Student: The target is a bacterial peptidase A2 domain-containing protein, possibly just one domain of it: MRIDGQWLVCDDGVIRPVISGEIQAANGSWEKSEFLVDTGADRTVFSAATLARLGLQPSVVHGGLSGVGGMASAVIVDTRMRLTREGAGKVVFRGQYAAVTELEALDISVLGRDITGLFAVIVDQLHDVVCLLGQRHRYRIEQD

The starting binder is an antibody Fv: VH: EVQLVESGGGLIQPGGSLRLSCAASGLTVSNAAMHWVRQAPGKGLEWVSVLYSSGLILYADSVKGRFTISRNNSKNTLYLQMNSLRAEDTAIYYCARQKLRRLYSWGQGTLVTVSS VL: DIQMTQSPSSVSASVGDRVTITCRASQGNTDSLAWYQQKPGKAPQLLIYALIILHSGVPPRFSGSGSGTDFTLTITSLQPEDFASYYCQQGHYDALFTFGGGTKVEIK

A model of the two together, with the target as the first chain:
């Protein structure tokens, strides 16, 4: 299983790896979103703009969420995400995801290790490659 | 409060050169994504160029090779050097600040007229 | 490049009317679309971003919607101050910022 991503130019002009996906809204529709691939993030975190589109009833989380632009006010939502695999199939993940409530806390939602930890992650800026690999693999690093 | 004030517009003959300035306050230009957007009389908005805090620069195809975006960090000022001007470059030129991938703050514009 | 097709190019409406403006992207991701308002003789101002989020101070009669490549700006009860031109804009892939052709809203 392979999920392909792309490179996005962010507000600072830095090109960052993203994966397009969808989040199920309260009305059952699938809302498209971009996710920064962040192997340093423990959890997937939705931006406030993304949260606003979902209409979900969040649980109140006491305290902030650190490591996302510093400390930010956050909530938890219980919903489904799906990513597109090779051959246009969908991979669905149901879980509790964090979301920031302040619009300026996070420009783009973040795909954390709760999702990326299920895959081998390839981030190859030199060749414009971003992908998640889900099958068992063996590899050897060789120098020519 | 962010304020952006453009200056340097005027009347110029085809083939001439002009430099526009955008003085900023309430933000640090070197930490922001700064844009030029133009609007020909009676026409819509046309994106011209961006300078990112990383140093990445992009231009619209219509101005590549003729226009140069730059900044002076000590003056907190964005510039647009326009060379080889054509009649179709006649427009109001706005500077704008990008935030959350949107043009959040806009200046008032400065008019550039290119005619013989 | 992503091309933005905006319609109608103009509309005449009365105070209190519902006005709908559409924007179609040639391709791309929908979460970066913005709408701008430009009153005559003034600079553009951000109206809506992230498809649906009203910029500070924008009245609730404005709303944004859309999915895929098709997006809509709606004014539910047109007021005299809404006489303006409206532009959609997307700046996602390729780092280019492309505007729609604009829609002029005229109040009868």

Where do they meet?

Tutor: Every structure and binding effect we discuss is a computational prediction, not a measurement. I mark heavy and light chain residues H: and L:, numbered sequentially along each chain; unprefixed residues are the target's.

The heavy chain's CDR-H2 and CDR-H3 surround a loop carrying Asp11 and Asp12, and CDR-H3 also reaches Asp107. The light chain meets strand residues including Gln6, Val9 and Glu34, and a helix bearing Ala49, Ala52 and Arg53. Each mutant is built on the best design so far, the working design, and compared with it.

Student: What does L:N29Y do?

Tutor: It ranks about the same, so we keep the starting design. In CDR-L1, L:Asn29 lies against Glu34 and hydrogen-bonds to it. Tyrosine keeps the contact without the bond, which suggests that bond is replaceable.

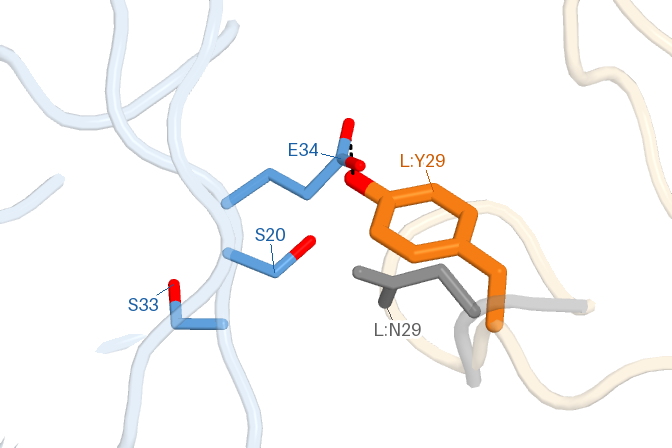
L:N29Y near Ser20, Ser33 and Glu34, with the old side chain gray, the new one orange and the target's residues blue. Only one of the repeated predictions is pictured each time, with dashes for its possible hydrogen bonds; some don't hold up in repeat predictions, and the text doesn't count them.

Student: And H:Y52F/L:D94K?

Tutor: That is a better predicted binder and becomes the working design. In CDR-H2, H:Phe52 covers Val9, Asp11, Asp12 and Gly13 just as tyrosine does. In CDR-L3, L:Asp94 has no lasting contact, whereas lysine forms a salt bridge with Asp128. Swapping a negative charge for a positive one near an acid plausibly helps, but the edits come together, so neither can claim the credit.

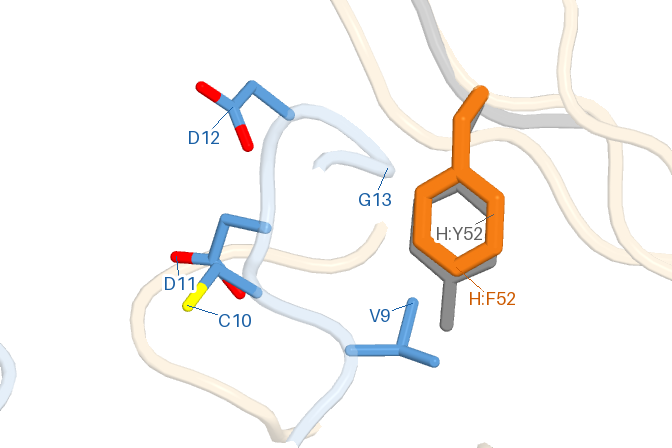
H:Y52F beside Val9, Asp11, Asp12 and Gly13.

Student: What about H:R101L/L:A95G?

Tutor: It ranks far worse and is dropped. H:Arg101, in CDR-H3, touches Leu8 and pairs with Asp107, while its backbone hydrogen-bonds to Asp11. Leucine retains only the backbone bond. In CDR-L3, glycine loosens the contact L:Ala95 makes with Val9. L:Asp31 gains a salt bridge with Arg53, evidently too little compensation. Losing arginine's charge is a reasonable suspect, though unproven.

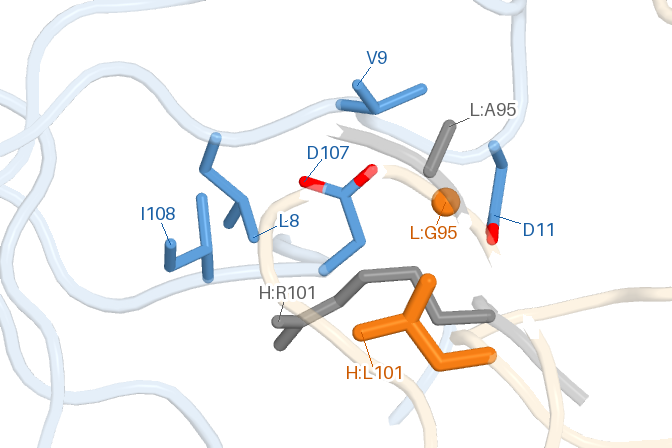
H:R101L/L:A95G with Leu8, Val9, Asp11 and Asp107.

Student: How does H:S54N/H:L100Q fare?

Tutor: It is predicted to strengthen binding, and both edits join the working design. In CDR-H2, H:Asn54 gives up serine's backbone-to-backbone bond with Asp12 but hydrogen-bonds to the backbone of both Asp12 and Gly13. In CDR-H3, H:Gln100 keeps leucine's contacts with Asp11 and Asp107 and adds a hydrogen bond to Leu103's backbone. Amides seem to suit these loops' exposed polar groups, though I cannot separate their contributions.

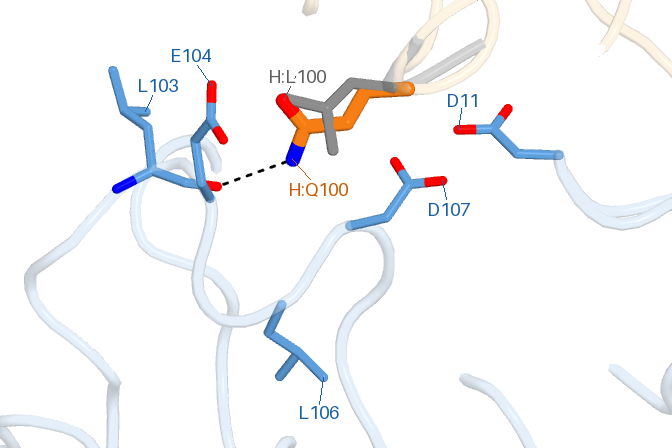
H:L100Q among Asp11, Leu103 and Asp107.

Student: What happens with H:A33Y/H:F52Y?

Tutor: This is a far poorer predicted binder, so we discard it. H:Ala33, in CDR-H1, only grazes Asp11, and H:Phe52 covers the same loop. The mutant has no reliably modelled complex, so I cannot describe new contacts. Since the starting design accommodates H:Tyr52, crowding by H:Tyr33 is my guess.

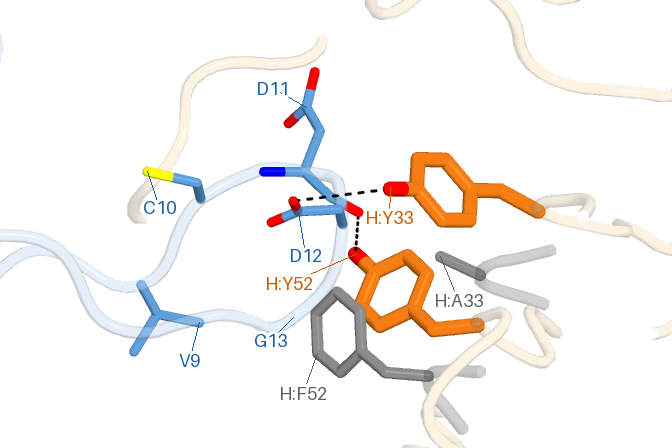
H:A33Y/H:F52Y near Val9, Asp11, Asp12 and Gly13.

Student: And H:S53D/L:Y93R?

Tutor: It ranks worse, and the working design stays. H:Ser53 in CDR-H2 just brushes Asp12; aspartate presses against it, bringing like charges together. In CDR-L3, L:Tyr93 lies along Trp7, Leu8 and Val9. Arginine keeps Leu8, hydrogen-bonds to Gln6 and Ser20, and pairs with Glu34. Charge repulsion or the lost aromatic contact could outweigh those new bonds.

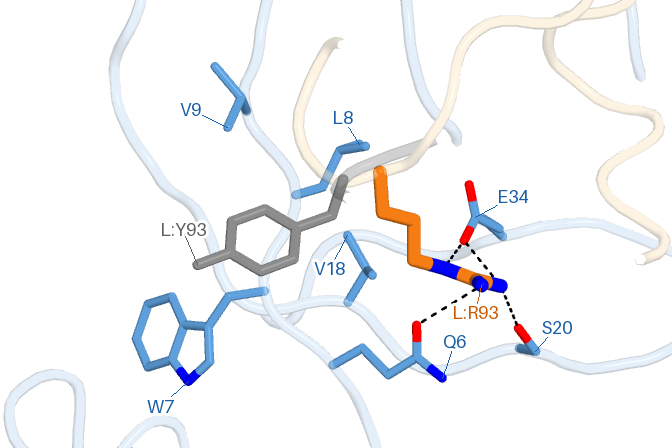
L:Y93R with Gln6, Leu8, Val9, Ser20 and Glu34.

Student: What does L:T30P do?

Tutor: It is predicted to boost binding, and we carry it forward. L:Thr30 in CDR-L1 makes no consistent contact, while proline rests against Lys32 and Arg53. L:Asn29 also gains a hydrogen bond to Glu34, and L:Tyr93 a backbone bond with Val9, although contacts with Ile108 and Trp7 disappear. Proline restricts the backbone, so it may hold the loop in a useful shape as well as adding surface.

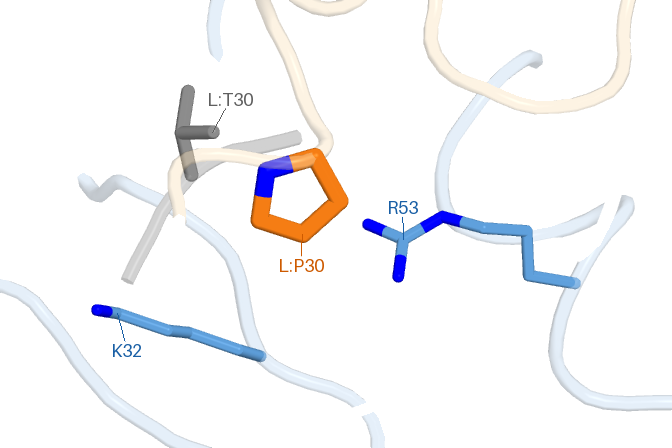
L:T30P beside Lys32 and Arg53, with the old binder laid onto the new pose.

Student: How about H:L56P/H:R101H?

Tutor: That ranks far worse and is set aside. In the working design, H:Leu56 of CDR-H2 touches Gly13, and H:Arg101 contacts Leu8 and Asp11, now with Glu34 as its salt-bridge partner. The mutant's placement is too uncertain to interpret. Proline could distort CDR-H2, and histidine is shorter than arginine and mostly uncharged; either might matter.

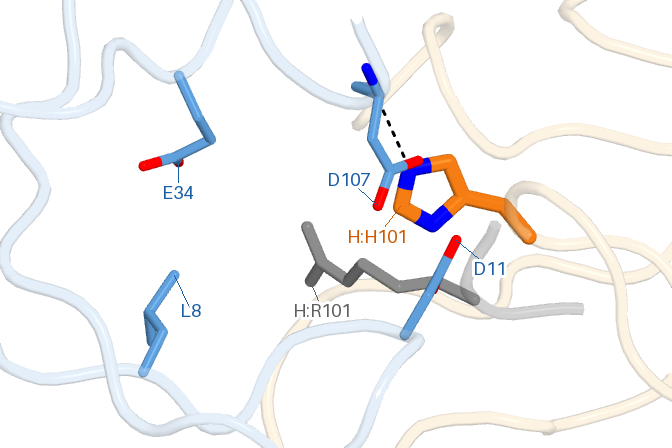
H:R101H near Leu8, Asp11, Glu34 and Asp107.

Student: What about H:A33T?

Tutor: Predicted binding is essentially unchanged, so alanine stays. Where alanine merely skims Asp11, threonine hydrogen-bonds to its backbone, and H:Asn54 gains contact with Asp12. A small side chain apparently fits, but the contacts don't explain why these additions bring no benefit.

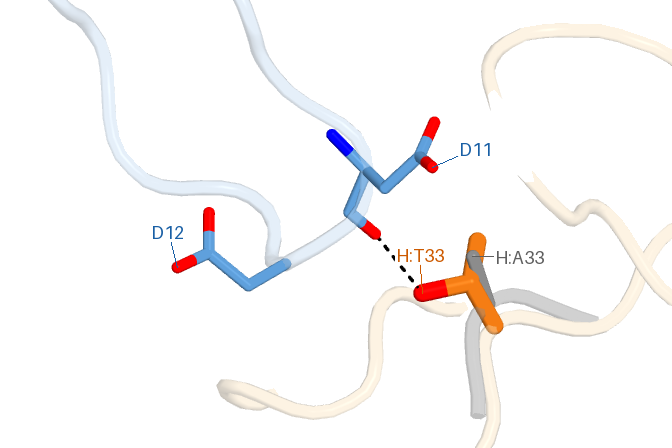
H:A33T beside Asp11 and Asp12.

Student: And H:L56R/H:R101V?

Tutor: It is predicted to weaken binding greatly, and we keep neither edit. H:Arg56 trades leucine's packing against Gly13 for a hydrogen bond to its backbone. H:Val101 keeps the backbone bond to Asp11 but loses Leu8 and the Glu34 salt bridge. The light chain's bonds from L:Asn29 to Glu34 and L:Tyr93 to Val9 go too. Every replacement of H:Arg101 so far accompanies a large loss, which implicates its side chain, although each comes with another edit.

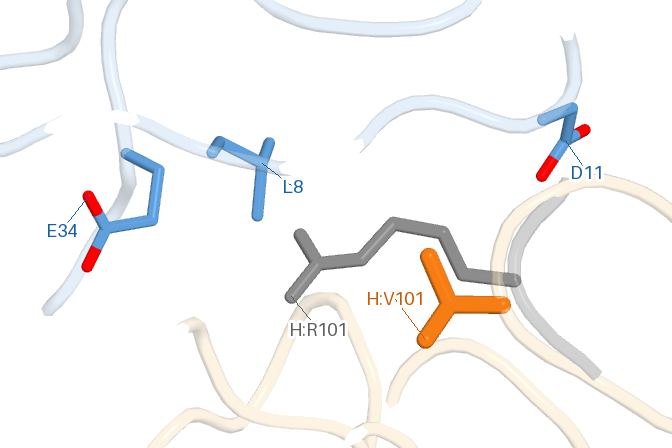
H:R101V with Leu8, Asp11 and Glu34.

Student: What does H:A33K do?

Tutor: It is a much poorer predicted binder, so it is dropped. Alanine sits at the edge of Asp11, where a positive charge might look attractive, but lysine yields no trustworthy complex. With threonine tolerated and tyrosine part of another large loss, I infer that space here is tight.

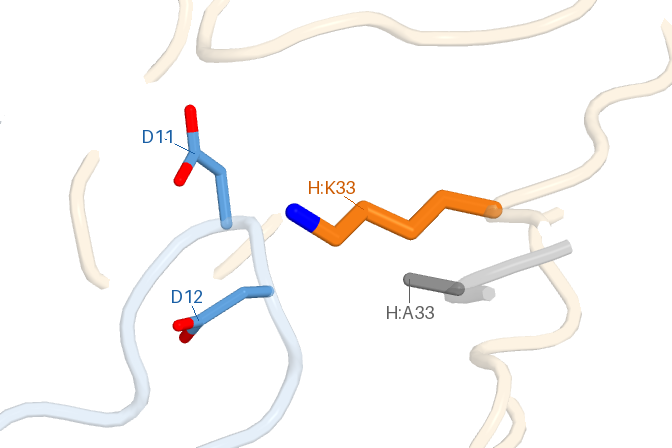
H:A33K near Asp11 and Asp12.

Student: How does L:Y93P compare?

Tutor: It ranks about level, and tyrosine stays. L:Tyr93 here touches Gln6, Leu8, Val18 and Glu34, hydrogen-bonding to Glu34 and, backbone to backbone, to Val9. Proline retains only the contacts with Gln6 and Leu8. The rest appears dispensable, or proline's rigidity compensates. That also weakens lost aromatic contact as an explanation for the mutant carrying L:Arg93.

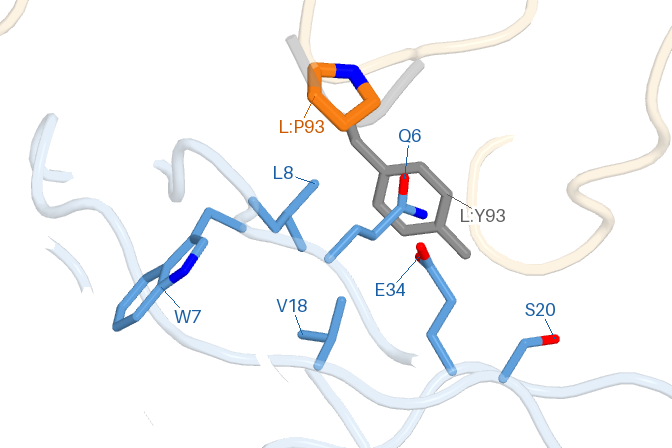
L:Y93P among Gln6, Leu8, Val18 and Glu34.

Student: And L:D31P?

Tutor: That is predicted to diminish binding sharply, so we keep aspartate. In CDR-L1, L:Asp31 hydrogen-bonds to Ser33 and the backbone of Glu34 and pairs with Arg53, despite Glu34's like charge nearby. Proline only leans against Lys32 and Ser33. Its neighbours suffer as well: L:Gly28 loses its bond to Lys32, L:Asn29 its bond to Glu34, and L:Pro30 its contact with Arg53. H:Lys99 gains a salt bridge with Glu104, but the light chain's polar network seems to matter more.

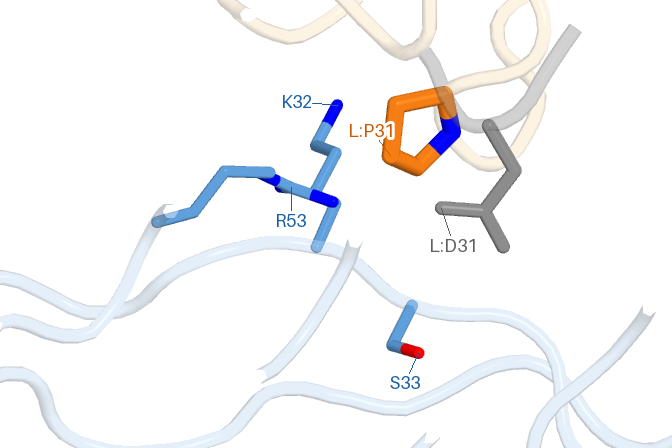
L:D31P with Lys32, Ser33 and Arg53, the old binder laid onto the new pose.

Student: What about L:A95G by itself?

Tutor: It ranks better and enters the working design. By now L:Ala95 has no persistent contact, and glycine scarcely reaches Val9. H:Ser53 gains a hydrogen bond to Asp12's backbone, while L:Pro30 loses Arg53 and L:Lys94 loses Asp128. These contacts don't clearly explain the gain; glycine may let CDR-L3 settle differently. The result points further toward H:R101L as the cause of the earlier pair's loss, although the background has changed.

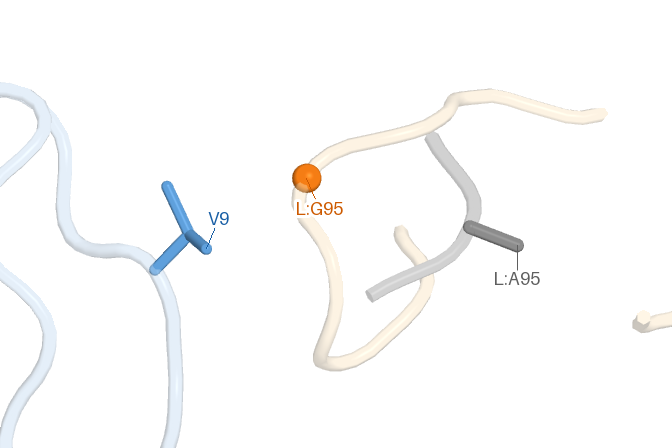
L:A95G near Val9, with the old binder laid onto the new pose.

Student: How does H:F52Y/L:Y93H do?

Tutor: Predicted binding hardly moves, so neither edit is adopted. Tyrosine at H:52 covers the same residues as phenylalanine. L:His93 keeps tyrosine's contacts with Gln6, Leu8 and Val9 and adds a hydrogen bond to Glu34. Both positions seem to accept either ring, unless opposing effects cancel.

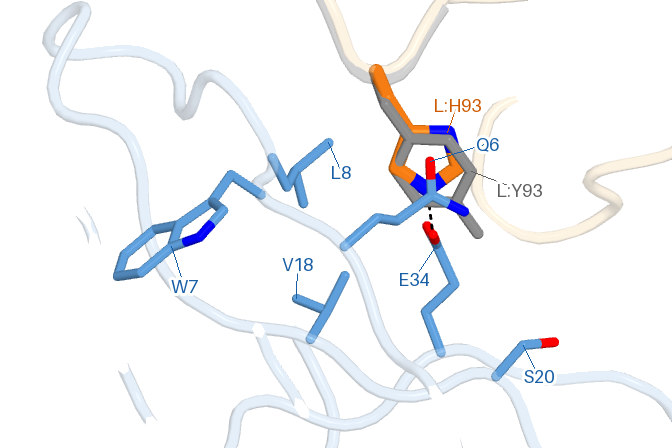
L:Y93H with Gln6, Leu8 and Glu34.

Student: And H:N54G/L:L51R?

Tutor: It ranks far worse and is discarded. Glycine loses H:Asn54's hydrogen bond and packing at Gly13, leaving a faint touch on Asp12. In CDR-L2, L:Leu51 lies against Arg53; arginine still does and pairs with Glu31, but it puts positive charge beside positive charge. CDR-L1 also loses bonds to Lys32 and Glu34. Either edit could be responsible.

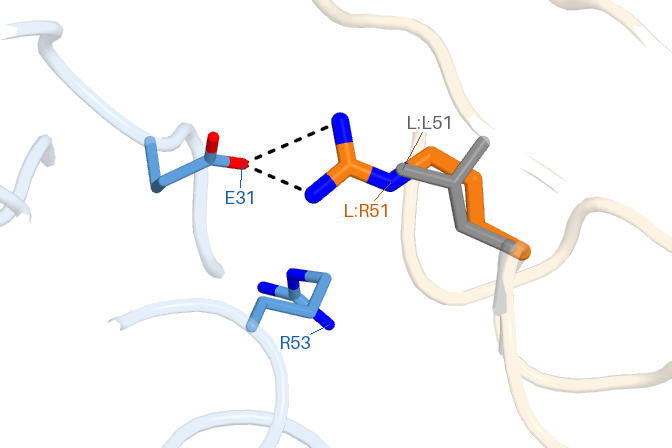
L:L51R beside Glu31 and Arg53.

Student: What does H:F52A/L:L51D do?

Tutor: It makes a far poorer predicted binder, and the working design stands. Alanine loses most of H:Phe52's coverage of the loop from Val9 to Gly13. L:Asp51 might be expected to pair with Arg53, yet it makes no lasting contact where leucine fits against that side chain. The H:Arg101 salt bridge with Glu34 also disappears. Lost packing at both sites probably contributes, in unknown proportions.

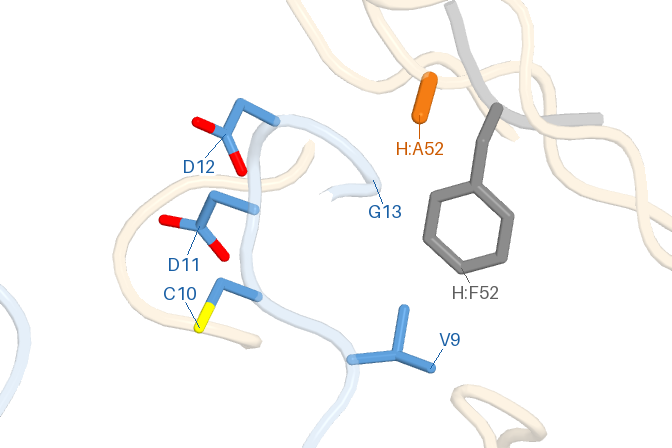
H:F52A with Val9, Asp11, Asp12 and Gly13.

Student: Which design comes out best overall?

Tutor: The one carrying H:Y52F/H:S54N/H:L100Q/L:T30P/L:D94K/L:A95G. It ranks far better than the start, and its interface is confidently predicted: VH: EVQLVESGGGLIQPGGSLRLSCAASGLTVSNAAMHWVRQAPGKGLEWVSVLFSNGLILYADSVKGRFTISRNNSKNTLYLQMNSLRAEDTAIYYCARQKQRRLYSWGQGTLVTVSS VL: DIQMTQSPSSVSASVGDRVTITCRASQGNPDSLAWYQQKPGKAPQLLIYALIILHSGVPPRFSGSGSGTDFTLTITSLQPEDFASYYCQQGHYKGLFTFGGGTKVEIK

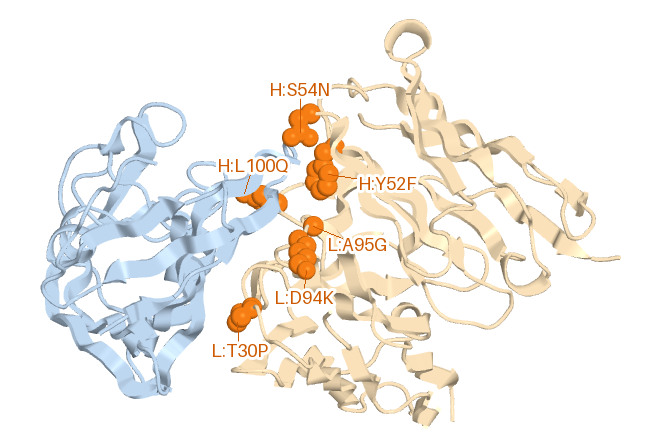
The whole final complex, target pale blue and binder pale orange, with side chains that differ from the start as orange spheres.

Student: So what does this target want from a binder?

Tutor: The predictions favor a close fit around the Asp11 loop: an aromatic ring at H:52, a small residue at H:33, and hydrogen bonds to Asp11 from H:Gln98 and the CDR-H3 backbone. They favor arginine at H:101, within reach of Glu34 or Asp107, and amides at H:54 and H:100, though that evidence comes from paired edits.

On the light chain, they favor proline at L:30 and glycine at L:95, each supported by a single edit, and aspartate at L:31 to engage Ser33 and Arg53. Hydrophobic residues at L:51 to L:53 cover the helix. L:29 and L:93 look more forgiving, and L:Lys94 is retained without a lasting salt bridge.

They disfavor long or bulky side chains at H:33 and proline at L:31. Less certainly, they argue against replacing H:Arg101, stripping the side chain from H:52 or H:54, placing either charge at L:51, or putting an acid against Asp12.